The target was the protein component of ribonuclease P from Candidatus Wolfebacteria.

Target sequence: MLAKKYRLQIQNWLKNKNKRIISRRSDFFIIRMSANDLFFSRFGVIISAKVSKSAVKRNRIKRIIYDFIRLNKFNEIKGNDVAITVLPAIAKLDKNEIEKELKNVITFQHIFI

Starting minibinder: GKEKKEAFKKRLKELAAEKYGTDDLEKVDASSFQAYLYDYLEKKGASEEDKNKAIDYFLLIHLGNDDDEDIEFSFSFLLSQ

Predicted structure:
């Protein structure tokens, strides 16, 4: 489980008018990120009922994403605030497929600066 | 200002009604509308900055924060036809 220190406060981030956002999209995720002044990165997950009506399933997907970030130490990379929007197509994927697609979208060139 | 904010909100409601059958921005599916809004503004030639400001504004409205006076608007592509 990704510690709270590394969790992005989505509403506060949305209100920051001075941020410059770099975005990346796949079939399963929209990644939007901006610079922060920290020696680590923060991650927030946006997932809606259209992905799954089951709150249990939505929380499972969120946990898979946060655990993947922690285990791969993406939170230890300096200076990024990252908002991850989960798209409805994710519902067709199992855990291993979710992790593979997340890795692909996160490690694509220029996503981390 | 307030006038541009209301015009942007009205336009977002029109897009939501047209694409998703609801003008209630708090009830429209955030993930789907975020993706649609990005693509719509891309086709209109909006800059990356303007697309992301529009998405931020939509997400704040969706979360019930449309009274925030600190939101700056520069969405010429959304307002101009």

All structures were computer-generated models and all effects on binding were predicted from them, with nothing measured.

## Variant 1: D29→E, S31→A, A35→I

Changing the binder's loop residue D29 to E, with S31→A and A35→I in helix 2, was predicted to improve binding over the starting design. I35 rested against target R25 and I30, which alanine had only grazed. E29 kept the hydrogen bond to target S48 and reached P88, but lost the bond to the K50 backbone. A31 stayed against target L87 without serine's bond to the V86 backbone. Added nonpolar contact may have outweighed the lost hydrogen bonds, though no single change could be credited. This variant became the baseline.

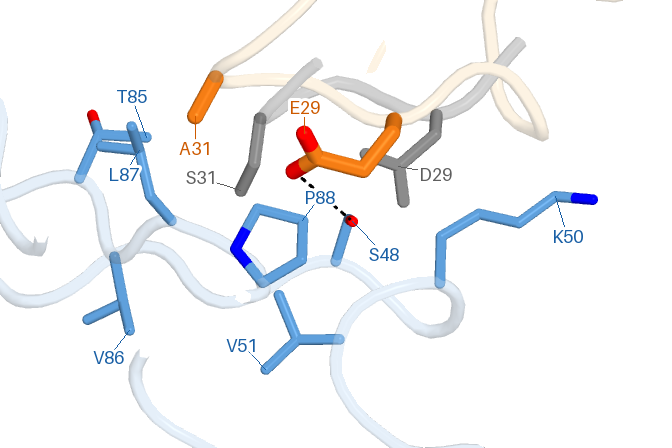
D29→E and S31→A near target S48, K50, L87 and P88, with old side chains gray, new ones orange and target residues blue. Dashes in these pictures mark polar contacts in a single prediction; the discussion ignores those that don't recur across predictions.

## Variant 2: K27→A, A30→V

K27→A in the loop and A30→V in helix 2 scored far below the baseline. The old residues had only brushed target K50 and S48, respectively, and the variant could not be placed reliably on the target. Branched valine may fit poorly there, but such faint contacts explained little. Both changes were dropped.

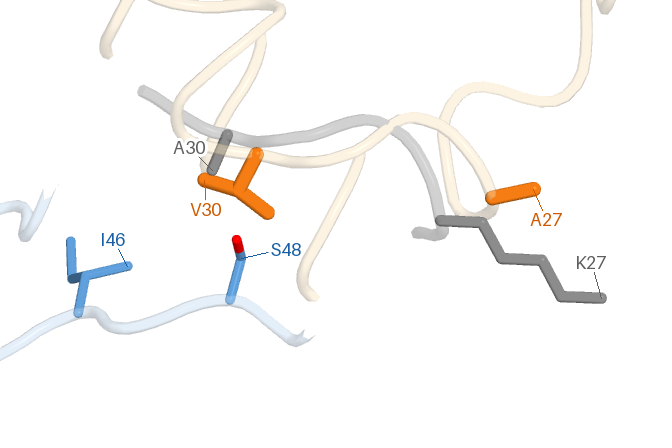
A30→V and K27→A, shown with target I46 and S48.

## Variant 3: S32→N, N65→F

With S32→N in helix 2 and N65→F in the loop after helix 3, the binder was predicted to bind better. F65 lay against target Q11 without asparagine's hydrogen bond, while N32 only skimmed target L87 and P88. Binder L63 also gained contact with target I46. A broad ring may suit the Q11 surface, although the changes were not tested separately. Both were carried into the new baseline.

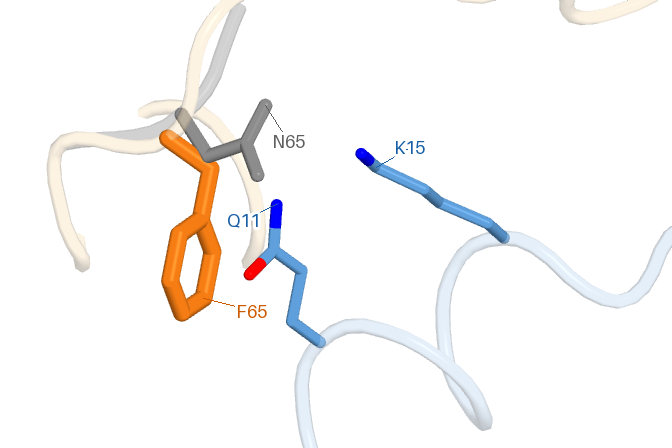
N65→F beside target Q11 and K15.

## Variant 4: I35→L, D56→N

Pairing I35→L in helix 2 with D56→N in helix 3 gave much worse predicted binding, and the baseline stood. L35 still met target R25 and I30. N56 hydrogen-bonded to target R32 and the L14 backbone, but aspartate's salt bridges to target K19 and R32 were gone. Other contacts lapsed too, including binder L63 with target I46. Removing the charge beside these basic residues seemed the likelier cause.

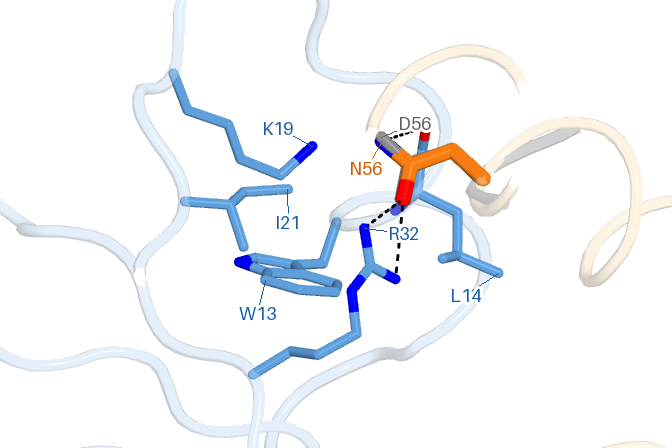
D56→N among target L14, K19 and R32.

## Variant 5: D39→N, E69→S

The variant carrying D39→N in helix 2 and the loop change E69→S scored below the baseline and was set aside. Binder D39 had formed a salt bridge with target R25, and binder E69 with target K15. Neither replacement held a lasting contact. This suggested that at least one of the acids helped against this positively charged surface.

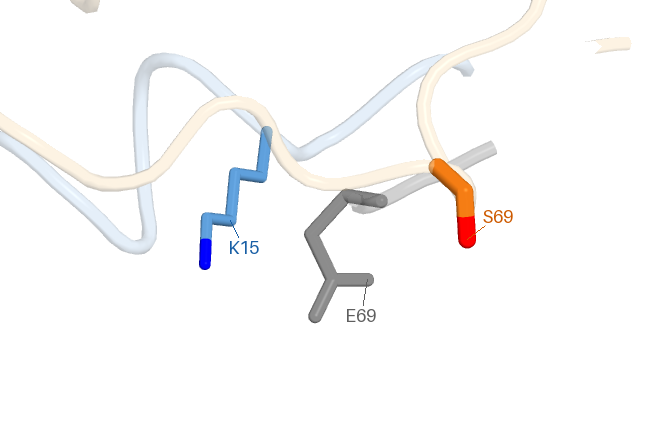
E69→S beside target K15.

## Variant 6: A31→Y, L60→Y

A31→Y in helix 2 and L60→Y in helix 3 were predicted to make binding far worse, and neither was kept. Binder A31 had sat against target L87, and binder L60 against target Q11, L14 and K15. No dependable complex emerged for the variant. Tyrosine was plausibly too bulky for one or both of these sites.

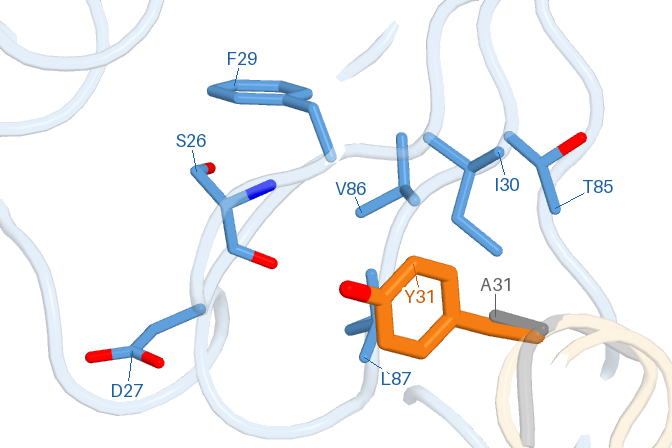
A31→Y laid onto the earlier design's pose, near target I30, T85, V86 and L87.

## Variant 7: A30→S, I35→Q

Two changes in helix 2, A30→S and I35→Q, scored far below the baseline. Q35 hydrogen-bonded to target R25 but no longer covered I30, and S30 made only glancing contact with target I46, S48 and T85. Binder E29 also lost its bond to target S48. The new polar contact apparently could not replace hydrophobic packing, though serine may have contributed. The baseline was retained.

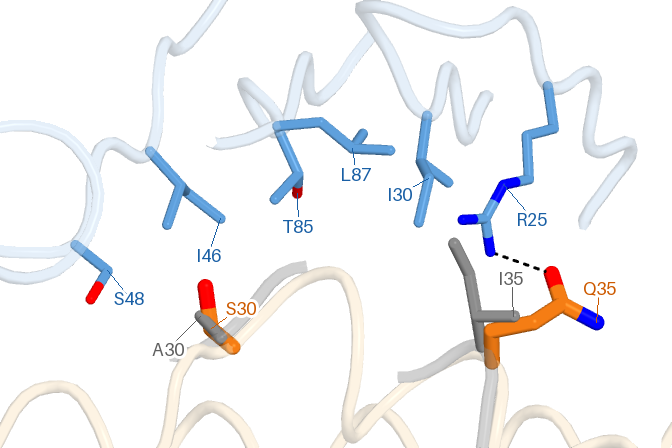
I35→Q and A30→S with target R25, I30, I46, S48 and T85.

## Variant 8: V28→Q, E72→Q

Predicted binding was far worse with the loop changes V28→Q and E72→Q, so both were discarded. Binder V28 had scarcely reached target K50, and binder E72 had scarcely reached target K17. The variant's placement was uncertain, and the old contacts did not explain the drop.

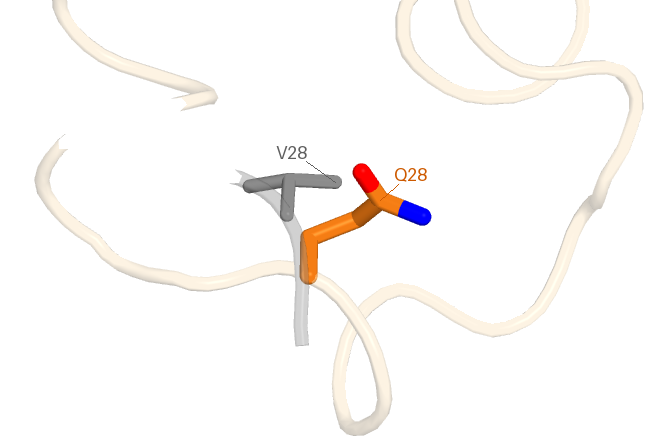
V28→Q, with no target residue close enough to be drawn.

## Variant 9: Q34→T, N52→F

Q34→T in helix 2, combined with N52→F in helix 3, fell far below the baseline and was not kept. Binder Q34 had leaned on target I30, while binder N52 had touched target I21 and hydrogen-bonded to R32. The new complex could not be modelled with confidence. Phenylalanine lacks asparagine's hydrogen-bonding amide, and threonine is shorter than glutamine and less suited to a helix, so either could have hurt.

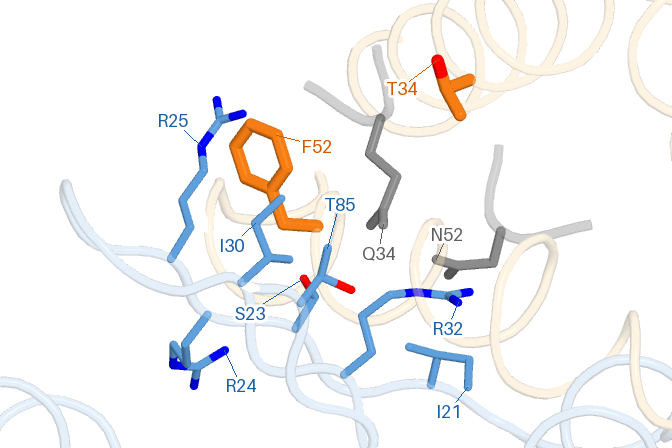
N52→F and Q34→T laid onto the earlier design's pose, near target I21, I30, R32 and T85.

## Variant 10: A31→L, F65→L, I71→L

A binder with A31→L in helix 2 and the loop changes F65→L and I71→L was predicted to bind far worse. The old residues had met target L87, Q11 and, faintly, K17, respectively. The variant had no trustworthy bound arrangement. Like the earlier tyrosine, leucine may have crowded binder position 31, but neither was tested alone. The baseline stayed.

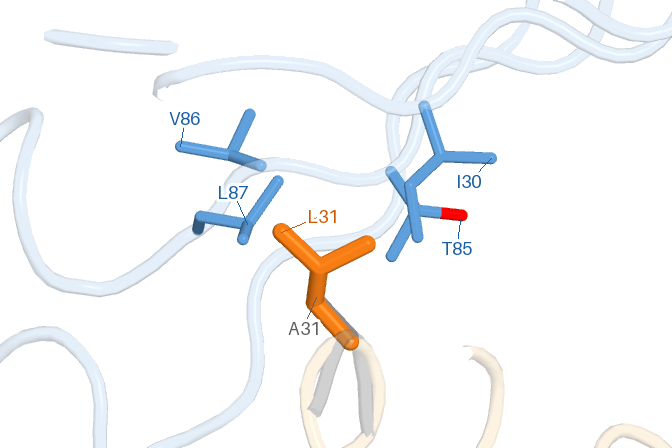
A31→L laid onto the earlier design's pose, beside target I30, T85, V86 and L87.

## Variant 11: D39→L, D56→L

D39→L in helix 2 and D56→L in helix 3 scored far below the baseline and were dropped. The aspartates had formed salt bridges, the first with target R25 and the second with target K19 and R32. No reliable placement was found without them. Leucine offers those charges no partner, which probably accounted for the loss and agreed with the asparagine variants.

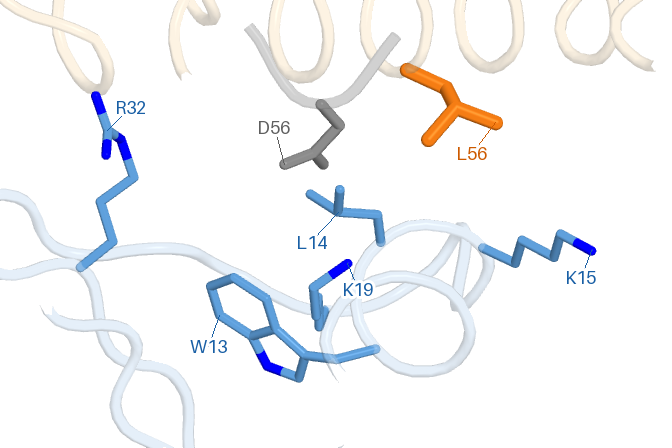
D56→L near target L14, K19 and R32.

## Variant 12: F65→Y, I71→W

The loop changes F65→Y and I71→W scored above the baseline. Y65 kept a ring against target Q11, and W71 lay against target K17, which isoleucine had hardly reached. A large ring can cover the nonpolar stem of a lysine, which may have helped.

Hydrogen bonding shifted as well. Target S48 now bonded to binder H62 and the A30 backbone in place of E29. The binder's D66 backbone gained a bond to target K15, while its D70 backbone lost the bond to target K17. Both changes entered the baseline.

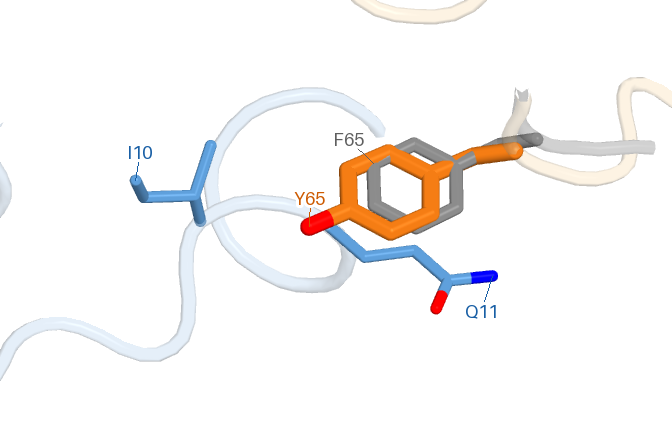
F65→Y beside target I10 and Q11.

## Variant 13: E29→L, N32→W

Far worse binding was predicted for E29→L in the loop with N32→W in helix 2. Binder E29 had rested on target K50 and P88, with binder N32 at the edge of target L87 and P88. The variant's position on the target was unresolved. Losing an acid near lysine or adding a bulky ring could have been responsible. Neither change was retained.

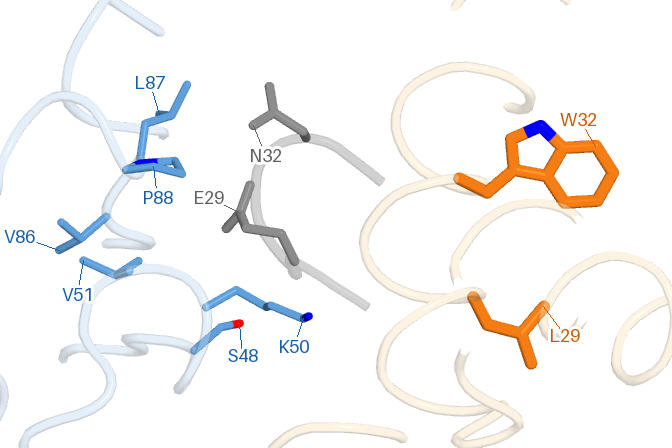
E29→L and N32→W laid onto the earlier design's pose, near target K50, L87 and P88.

## Variant 14: N52→D, D66→F

With N52→D in helix 3 and D66→F in the following loop, the design scored below the baseline and was set aside. D52 kept its contact with target I21 and its backbone bond to target R32, but lost the side-chain hydrogen bond and formed no salt bridge. F66 lost the backbone bond to target K15. Either loss could have mattered, and placing an acid near arginine did not ensure pairing.

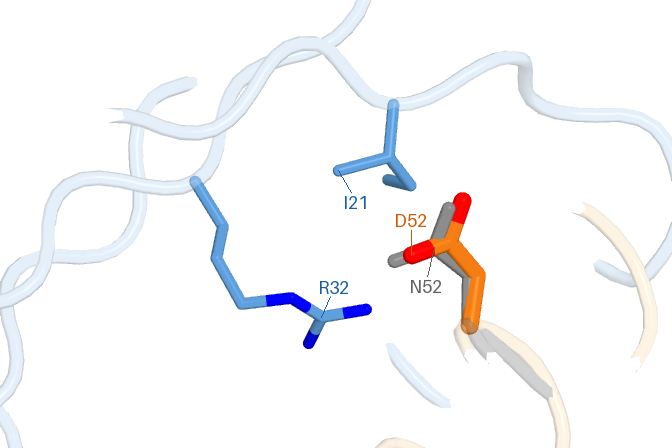
N52→D beside target I21 and R32.

## Variant 15: D39→E, N52→Y, W71→K

Together, D39→E in helix 2, N52→Y in helix 3 and the loop change W71→K were predicted to bind far worse. No convincing complex was obtained. Binder D39 no longer had a steady contact in this baseline, so suspicion fell on losing the N52 amide at target R32 or the W71 ring at target K17. The baseline was unchanged.

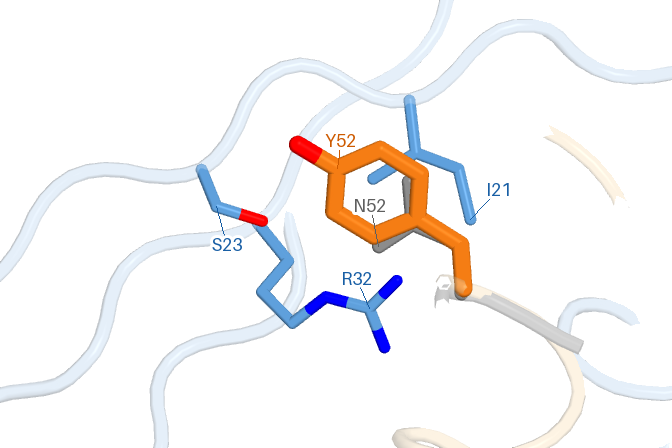
N52→Y near target I21, S23 and R32.

## Variant 16: I35→M, N52→E, E69→R

I35→M in helix 2, N52→E in helix 3 and E69→R in the loop scored far below the baseline and were discarded. The old residues had contacted target R25 and I30, I21 and R32, and K15, respectively. Arginine might repel target K15, but with the variant's placement in doubt, the cause remained open.

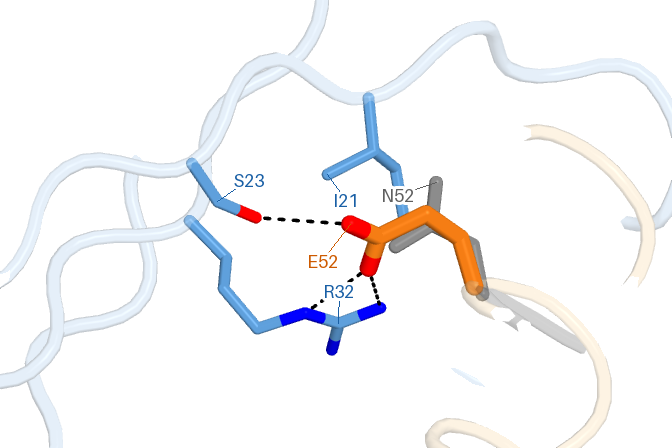
N52→E near target I21, S23 and R32.

## Variant 17: N52→D, W71→K

Worse binding was predicted when N52→D in helix 3 was paired with W71→K in the loop. D52 again lost the side-chain bond to target R32, and K71 made no lasting contact, perhaps repelled by target K17. Binder A30 and H62 lost their bonds to target S48, which returned to binder E29, and binder D66 released target K15. The baseline held.

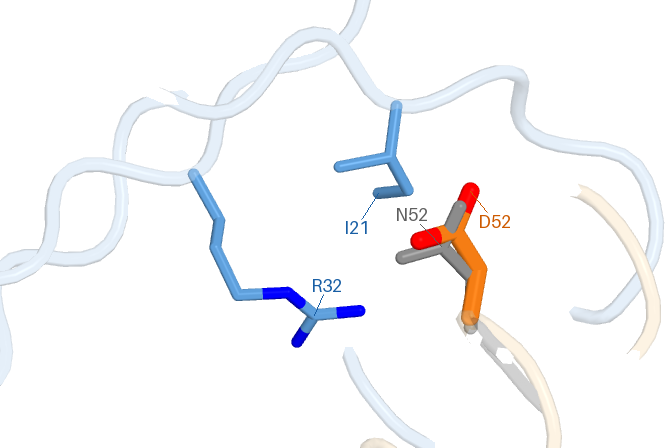
N52→D with target I21 and R32.

## Variant 18: V28→Q, W71→F

The loop changes V28→Q and W71→F came out far below the baseline and were not carried forward. Q28, like valine, only grazed target S48 and K50. F71 merely skimmed target L14, K15 and K17, and hydrogen bonds from binder H62 and the N52 and D66 backbones disappeared. The smaller ring may have been insufficient. However, both variants containing V28→Q fared very poorly, so valine might instead help shape its loop.

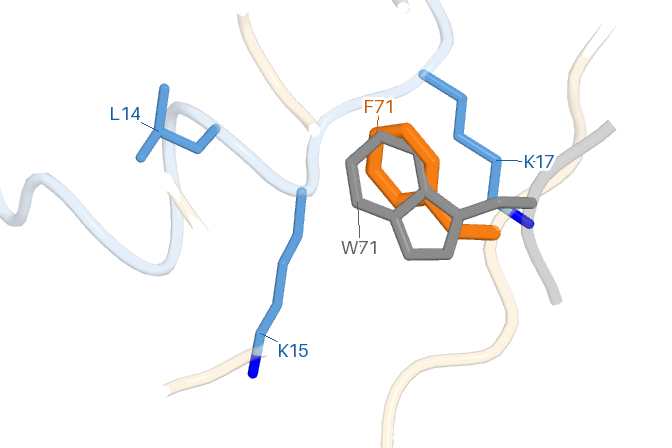
W71→F near target L14, K15 and K17.

## Variant 19: V28→N, L59→W

The binder with V28→N in the loop and L59→W in helix 3 was predicted to bind far worse, leaving the baseline in place. Binder L59 had sat against target L14, while binder V28 had little target contact. The variant could not be positioned reliably. Tryptophan may have overfilled the site, or another polar residue at position 28 may have disturbed the loop.

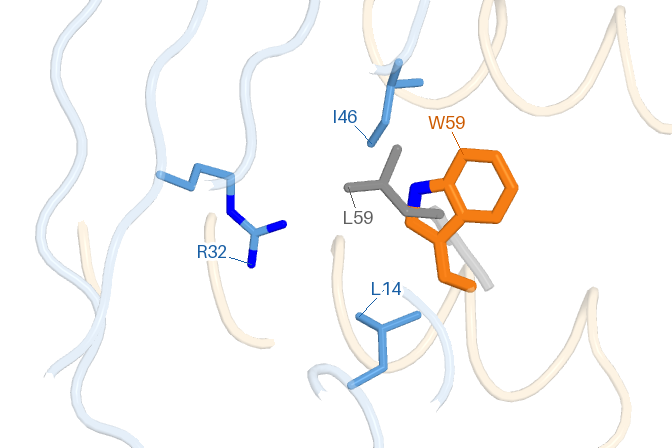
L59→W among target L14, R32 and I46.

## The best design

Variant 12 was the best overall and was predicted to bind far better than the start, with a confidently modelled interface. It carried D29→E, S31→A, S32→N, A35→I, N65→Y (by way of F) and I71→W.

Final sequence: GKEKKEAFKKRLKELAAEKYGTDDLEKVEAANFQIYLYDYLEKKGASEEDKNKAIDYFLLIHLGYDDDEDWEFSFSFLLSQ

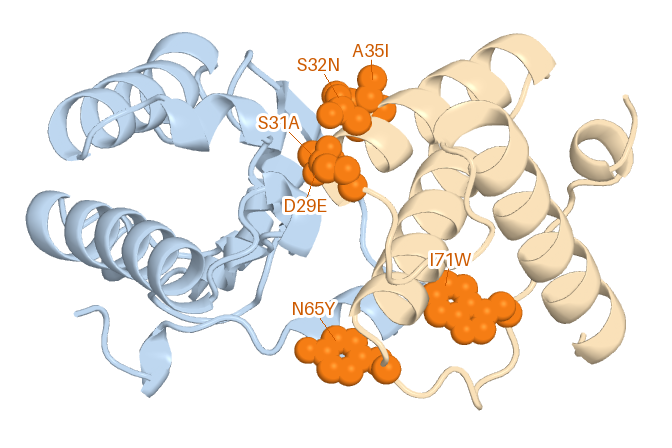
The whole final complex, with the target pale blue, the binder pale orange and side chains that differ from the start as orange spheres.

## What the target wants from a binder

Every variant combined changes, so preferences at single positions remained inferences. In binder helix 3, the predictions favored aspartate at 56 to pair with target K19 and R32, and asparagine at 52 to hydrogen-bond to target R32. Around them, binder L59 and L60 covered target L14, binder L63 met target I46, and binder H62 bonded to target S48.

In and before helix 2, they favored small residues at binder positions 30 and 31, isoleucine at 35 against target R25 and I30, glutamate at 29 beside target K50 and P88, and keeping binder V28. In the loop after helix 3, they favored an aromatic ring at 65 on target Q11, tryptophan at 71 on target K17, and probably an acid at 69 near target K15.

The predictions went against neutralizing acids that faced the target's lysines and arginines, replacing binder N52, putting polar residues at 28 or 35, adding positive charge at 69 or 71, and enlarging the side chains at 31, 59 or 60.